Side-chain swaps in a nanobody against a bacterial MarR family transcriptional regulator

Target sequence: MSVRVRRVHEAPEPDDGVRVLVDRLWPRGLAKEAAQVDEWPKALTPSTELRRWYHADGGSYEEFRERYEAELAAPEAAELLDHVRELAAKGPVTLLTASKDTGHSHAAVLARLLAG

Starting nanobody: EVQLVESGGRLVRTGGSLRLSCAASGYTSSNAIFGWFRQAPGKEREVVAAIRLGLGTTWYADSVKGRFTISRDNAKNTVYLQMNSLKPEDTAVYYCARLILLLDLGSIEFEASYWGQGTQVTVSS

Predicted complex (target, then binder):
């Protein structure tokens, strides 16, 4: 099982496997043809309120992770997470995000959950 | 980059059959999803059928289930749409496209990331 995170603006690579966009909105300045995105599970993205709280300088990544994991427990999100876990069992999966700091992003939370 | 070339569209009689082909050139991942959209005069494009190349998993619009079959030949990088029991309402330009699977509970949705040029299918009464 291999799950990694890459910035969506980096060039696609064959070793990416299934390319899964985990941002709510399509990345600015990126043509869909060039991005080679395979799946876009929008329900896996953090709520607007959680994103605002985290980026308002009032939140730690650890608290963000805990709140986001609680959001991911909702039935809709849990089904999508199980779907991605099944993909990862069959081959490489790359989670894609426009976030510049991928290590402190929601994509990193997802990758951790998929590895565990 | 991917270039898509459709072929096989023509005039057929109601009840007839027709097979469309879509040849993809360039690099194509086994994880890619390809499919067919159609656009009737005055209407928006609608997805008809889709297939994931490596797994062979398929999806069909309700209006064509049981009549249309999508398939692929990965050695030739080609996707096919077999259309049986054709009706006048199947008249449209058919487009091959590379698809993004939009995962939303309650429906299977697709968004085209890249289109072919289209091939005309006309079904006469």
């Amino acid at each position: 099982m291999s799950v990694r995170v890459r910035r969506v603006h980096e060039a696609p690579e064959p070793d990416d496997g299934v390319r899964v966009l985990v941002d709510r909105l399509w990345p600015r300045g990126l043509a869909k043809e060039a991005a080679q995105v395979d799946e876009w599970p929008k329900a896996l993205t953090p709520s607007t309120e959680l994103r605002r709280w985290y980026h308002a300088d009032g939140g730690s990544y650890e608290e963000f992770r805990e709140r986001y994991e609680a959001e991911l427990a909702a039935p809709e999100a849990a089904e999508l997470l199980d779907h991605v876990r099944e993909l990862a069992a069959k081959g490489p999966v790359t989670l894609l995000t426009a976030s510049k700091d991928t290590g402190h992003s929601h994509a990193a939370v997802l990758a951790r959950l998929l590895a565990g | 980059e991917v270039q898509l070339v459709e072929s096989g569209g023509r005039l057929v009689r109601t009840g007839g059959s027709l097979r469309l082909s879509c040849a993809a050139s360039g690099y194509t991942s086994s994880n890619a999803i390809f499919g067919w959209f159609r656009q009737a005069p005055g209407k928006e494009r609608e997805v008809v059928a889709a297939i994931r190349l490596g797994l062979g998993t398929t999806w069909y619009a309700d209006s064509v289930k049981g009549r249309f079959t999508i398939s692929r030949d990965n050695a030739k990088n080609t996707v096919y749409l077999q259309m049986n029991s054709l009706k006048p309402e199947d008249t449209a330009v058919y487009y091959c496209a590379r698809l993004i699977l939009l995962l939303d509970l309650g429906s299977i949705e697709f968004e085209a990331s890249y289109w072919g040029q289209g091939t005309q299918v006309t079904v006469s009464s």

The site centred on the target's loop from Lys32 to Pro41, flanked by Gly17, Val18 and the helical residues Glu76 and Leu80. The nanobody's CDR3 paired backbone to backbone with that loop. Every structure and outcome here was predicted, with no binding measured. Numbering is sequential along each chain and follows no antibody scheme.

The first mutant had asparagine in place of Gly54, a CDR2 residue with no lasting target contact. It performed on a par with the parent in silico and was dropped. Asparagine found no partner either, which probably explained the tie.

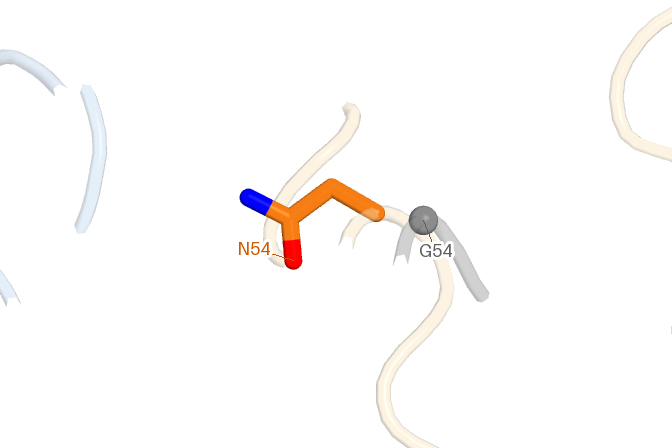
Asparagine (orange) in place of Gly54 (gray), with no target residue (blue in other close-ups) near enough to draw. Dashes in these pictures mark polar contacts in a single prediction; the description keeps to bonds found in a majority of the models.

Proline went in place of Leu105, which lay against target Glu76 from CDR3. The predictions were level, so leucine stayed. Proline kept the same contact, while binder Glu1 came near the like charge of target Glu33.

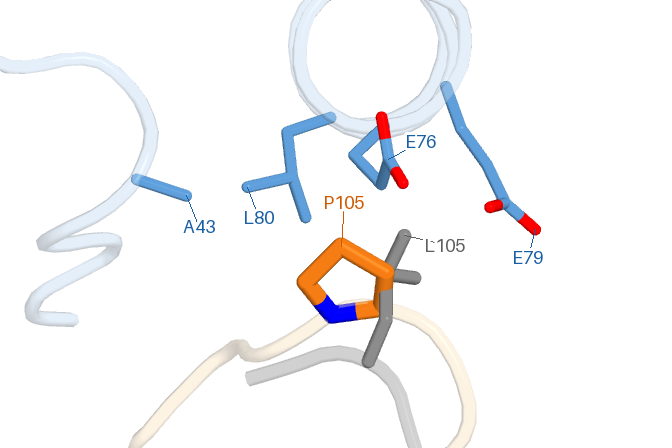
Proline in place of Leu105, with target Glu76, Glu79 and Leu80.

Next came leucine in place of Tyr27 in CDR1 and valine in place of Ile100 in CDR3. The tyrosine had grazed target Pro14, and the isoleucine had nestled among Trp26, Lys32, Val37 and Glu39. The mutant underperformed in silico and was discarded. It had no reliable binding pose. The shorter valine may have underfilled its niche, but neither swap was tested alone.

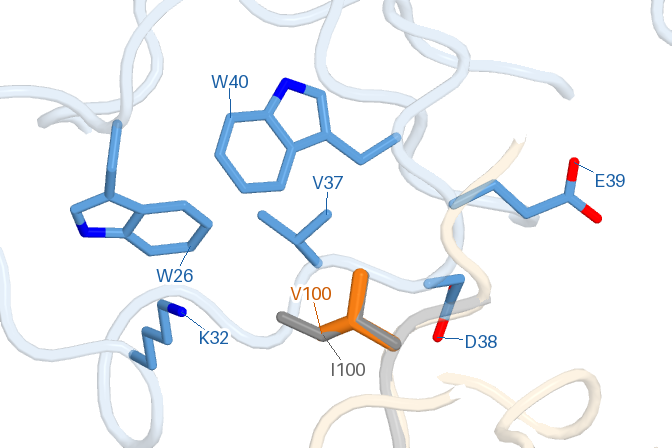
Valine in place of Ile100, with target Trp26, Lys32, Val37 and Glu39.

Phenylalanine was tried in place of Leu105, the neighbour of target Glu76. This outperformed the parent in silico and replaced it. The ring only brushed target Ala43, so the contacts did not explain the gain.

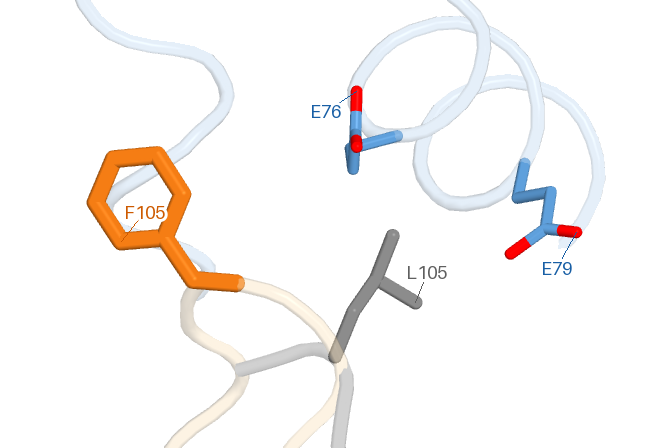
Phenylalanine in place of Leu105, with target Glu76 and Glu79.

In CDR1, threonine went in place of Ser29, which had no steady partner. The mutant outperformed in silico and became the parent. Threonine rested against target Arg19 and Gln36 and hydrogen-bonded to Asp38 and, through its backbone, Gln36. Binder Tyr27 also engaged Gln36, while binder Leu103 met target His83 but lost backbone bonds to Trp40 and Lys42. Threonine's extra methyl group may have helped seat CDR1.

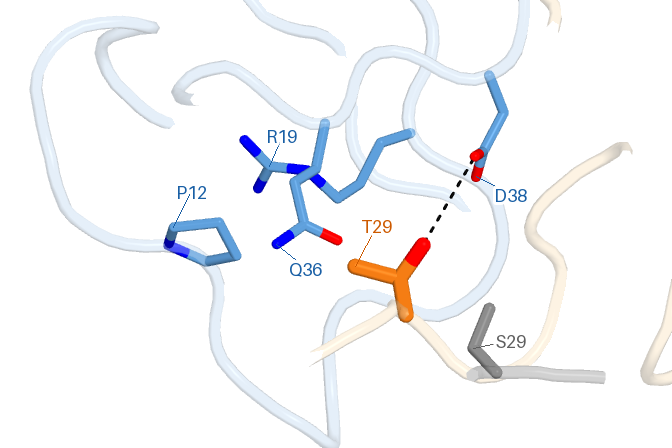
Threonine in place of Ser29, with target Arg19, Gln36 and Asp38.

Glutamine in place of Asn31 in CDR1 was paired with tryptophan in place of Ser113 in CDR3. The old residues had touched target Val18 and Lys32, respectively. In silico the pair matched the parent, which was retained. The larger side chains also reached target Gly17 and Glu33, respectively, but lost binder contacts with target Gln36 perhaps offset this.

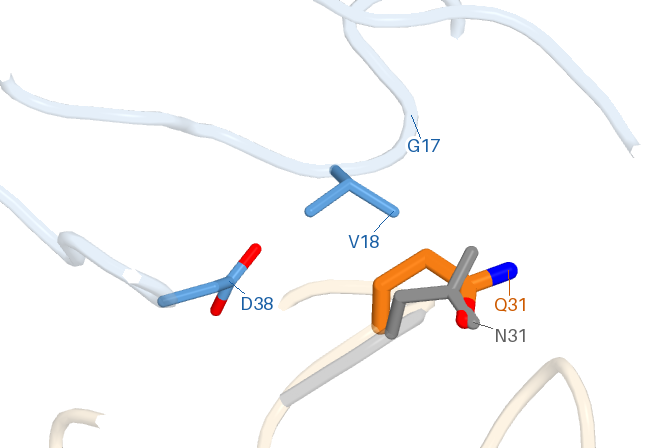
Glutamine in place of Asn31, with target Gly17, Val18 and Asp38.

The same positions, beside target Val18 and Lys32, then received glycine in place of Asn31 and alanine in place of Ser113. This combination outperformed in silico and was carried forward. Glycine only skimmed the target, and alanine stayed against Lys32. Binder Tyr27 and Arg52 settled onto target Pro14 and Val18, while binder Thr29 traded its hold on Gln36 for a hydrogen bond to the Gly17 backbone. Smaller residues may have let the loops resettle, though their separate effects were unknown.

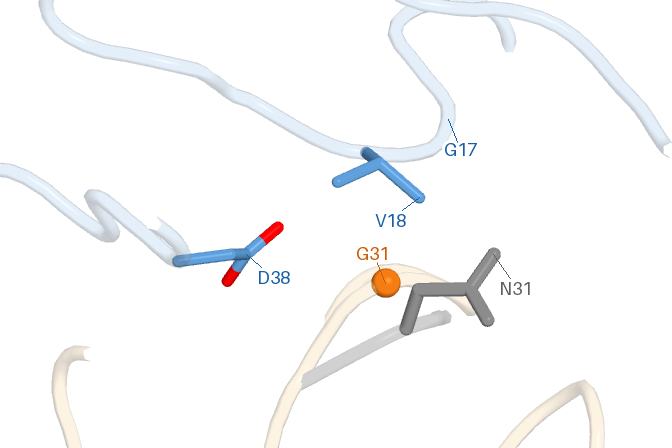
Glycine in place of Asn31, with target Gly17, Val18 and Asp38.

Asparagine went in place of both Arg98 and Ile100 in CDR3. The arginine had touched target Gln36 and formed a salt bridge with Asp38, and the isoleucine had occupied the niche by Trp26 and Val37. The mutant underperformed severely in silico and was dropped. No dependable pose emerged, plausibly because a charge pair and nonpolar packing were removed together.

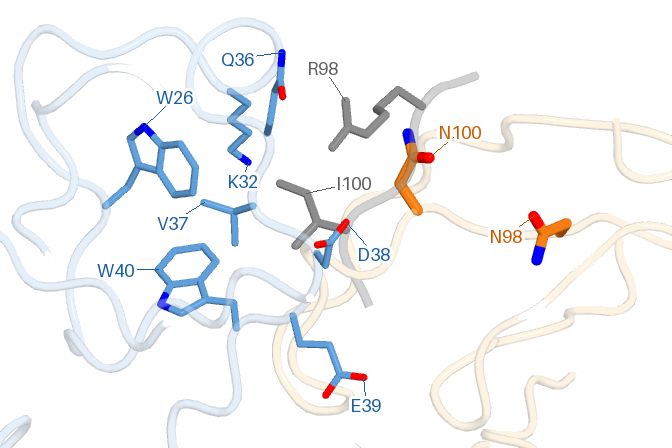
Asparagine in place of Arg98 and Ile100, with target Trp26, Gln36, Val37 and Asp38.

Another CDR3 mutant had phenylalanine in place of Leu103 and proline in place of Gly106. The leucine had lain against target Pro41, Leu80 and His83, and the glycine had grazed Glu76. It outperformed in silico, becoming the parent. Phenylalanine only brushed Glu76, and proline had no steady contact. Binder Asp104 no longer sat close to target Glu76, so reduced repulsion or a stiffer loop may have helped.

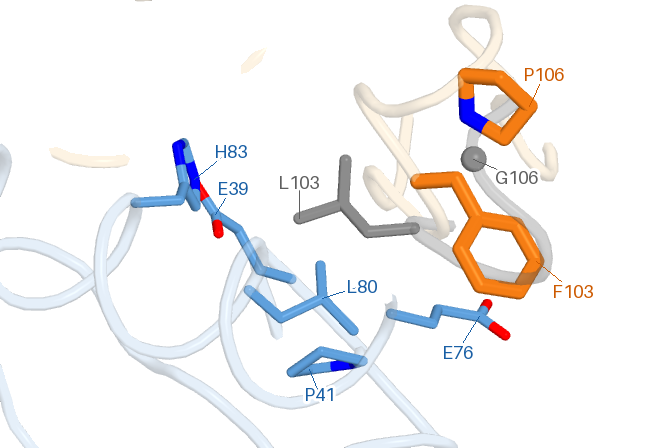
Phenylalanine in place of Leu103 and proline in place of Gly106, with target Pro41, Glu76, Leu80 and His83.

Glutamate in place of Leu101 came with asparagine in place of Asp104, both in CDR3. The leucine had leaned on target Glu39 and shared backbone hydrogen bonds with Asp38 and Trp40, while the aspartate had skimmed His83. The pair underperformed by a wide margin in silico and was set aside. The backbone bonds survived, but glutamate sat beside target Glu39, suggesting charge repulsion. Asparagine had no lasting contact.

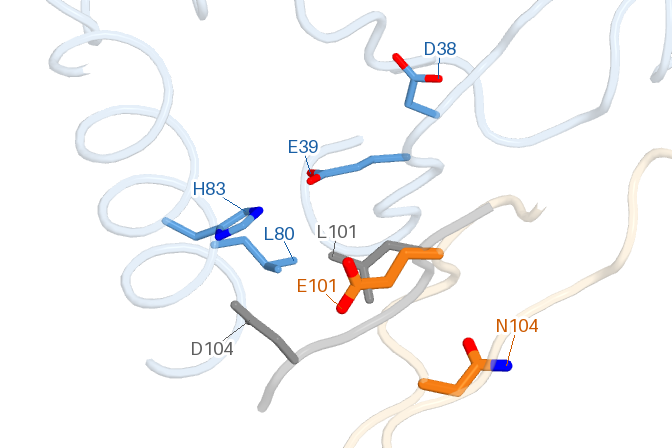
Glutamate in place of Leu101 and asparagine in place of Asp104, with target Asp38, Glu39 and His83.

Serine in place of Thr29 and asparagine in place of Gly31 restored the original CDR1. Both outgoing residues had lightly touched the target around Gly17 and Asp38. In silico this greatly underperformed the parent, which stood. Serine had no steady partner, and although asparagine hydrogen-bonded to target Gly17 and touched Val18, binder Arg52 lost its own Val18 contact. The loops apparently fitted better with threonine and glycine.

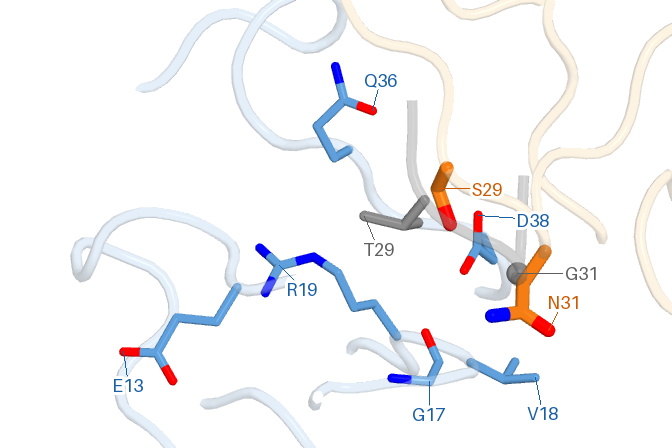
Serine in place of Thr29 and asparagine in place of Gly31, with target Gly17, Val18 and Asp38.

Tryptophan in place of Arg52 in CDR2 accompanied arginine in place of Leu101. Arg52 had touched target Val18 and formed a salt bridge with Glu39, on which the leucine also rested. The mutant underperformed heavily in silico and was discarded. The new arginine preserved leucine's contacts, but tryptophan merely grazed Glu39. The lost salt bridge was a plausible cause, though not isolated.

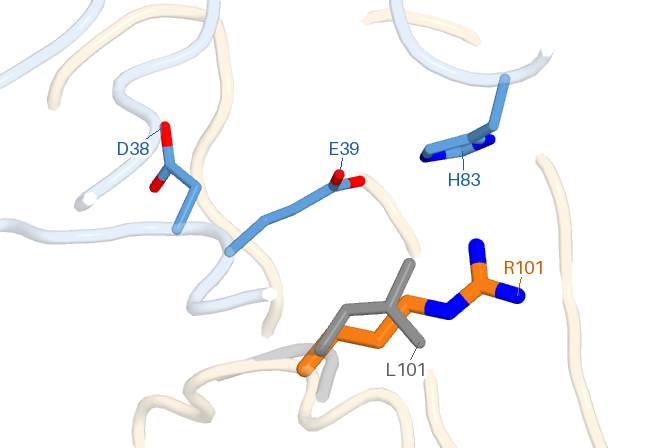
Arginine in place of Leu101, with target Asp38, Glu39 and His83.

Asparagine in place of Gly31 was then combined with glycine in place of Leu101. Gly31 had skimmed target Gly17, Val18 and Asp38, and Leu101 had lain along Asp38 to Trp40. The parent was kept, as this mutant underperformed it sharply in silico. Asparagine touched Gly17 and Val18, but the new glycine held only the Asp38 backbone bond, and binder Leu102 shifted from target Trp40 to Pro41. Added flexibility may have loosened the pairing.

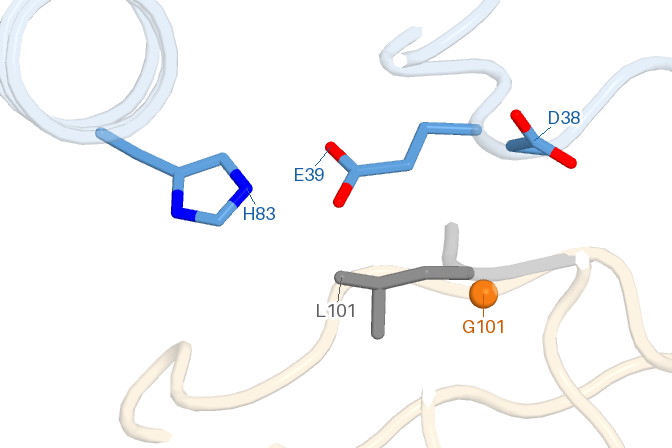
Glycine in place of Leu101, with target Asp38, Glu39 and His83.

Asparagine went in place of Tyr114, a CDR3 residue resting on target Glu33. The swap outperformed in silico and was adopted. Asparagine hydrogen-bonded to the Glu33 backbone, and the backbone of binder Gly26 bonded to target Gln36. Binder Arg98 exchanged its Asp38 salt bridge for bonds to the backbone of target Lys32 and Val37. The smaller polar residue probably allowed a closer fit to this loop.

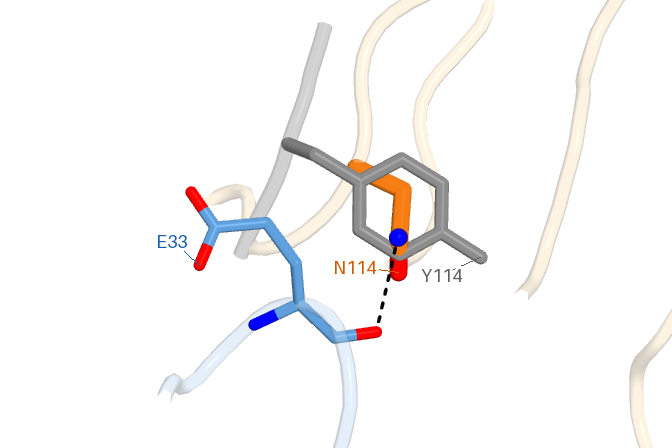
Asparagine in place of Tyr114, with target Glu33.

Tyrosine was put in place of Ile100, then surrounded by target Trp26, Val37, Glu39 and Trp40. It underperformed drastically in silico and was not kept. The binder could not be placed with confidence, suggesting that the ring was too bulky or polar for the niche.

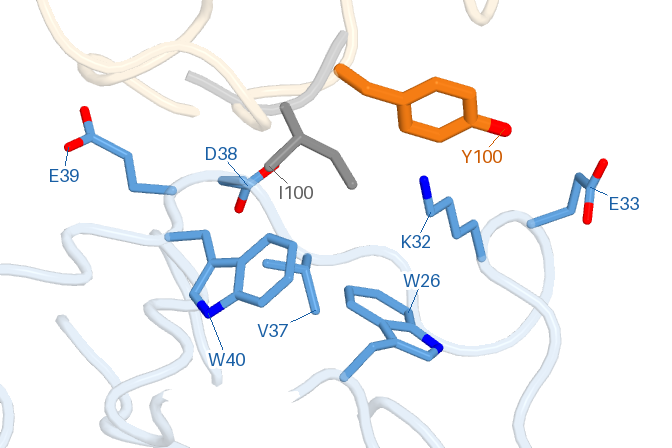
Tyrosine in place of Ile100, with target Trp26, Val37, Glu39 and Trp40.

The best design overall: EVQLVESGGRLVRTGGSLRLSCAASGYTTSGAIFGWFRQAPGKEREVVAAIRLGLGTTWYADSVKGRFTISRDNAKNTVYLQMNSLKPEDTAVYYCARLILLFDFPSIEFEAANWGQGTQVTVSS

It carried Thr29, Gly31, Phe103, Phe105, Pro106, Ala113 and Asn114, and far outperformed the start in silico, with a confidently predicted interface.

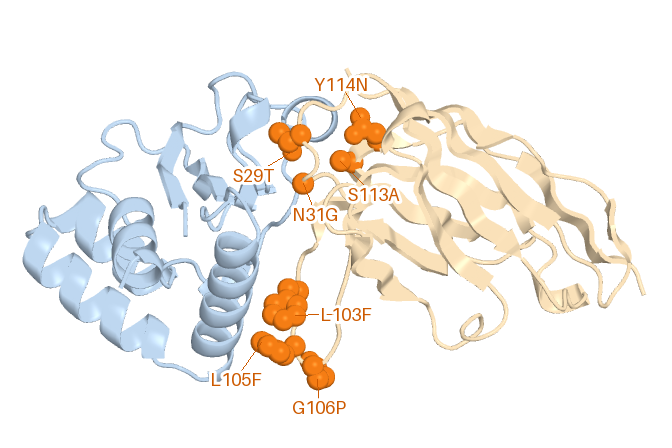
The final complex, with the target pale blue, the binder pale orange and the changed side chains as orange spheres.

For this target, the predictions favored a CDR3 with isoleucine at 100 against target Trp26 and Val37, Leu101 pairing with the backbone of target Asp38 and Trp40, and Leu102 on that tryptophan. Around this core, the best model had binder Arg52 and Glu111 countering the charges of target Glu39 and Lys32, and binder Arg98 and Asn114 hydrogen-bonding to the loop's backbone. The predictions also favored threonine at binder position 29, small residues at 31 and 113 together, phenylalanine at 105, and phenylalanine at 103 with proline at 106, the rings ending up against target Glu76, Glu79 and Leu80. They disfavored tyrosine at 100 and, in paired swaps only, valine or asparagine there, glutamate or glycine at 101, and loss of Arg52 or Arg98.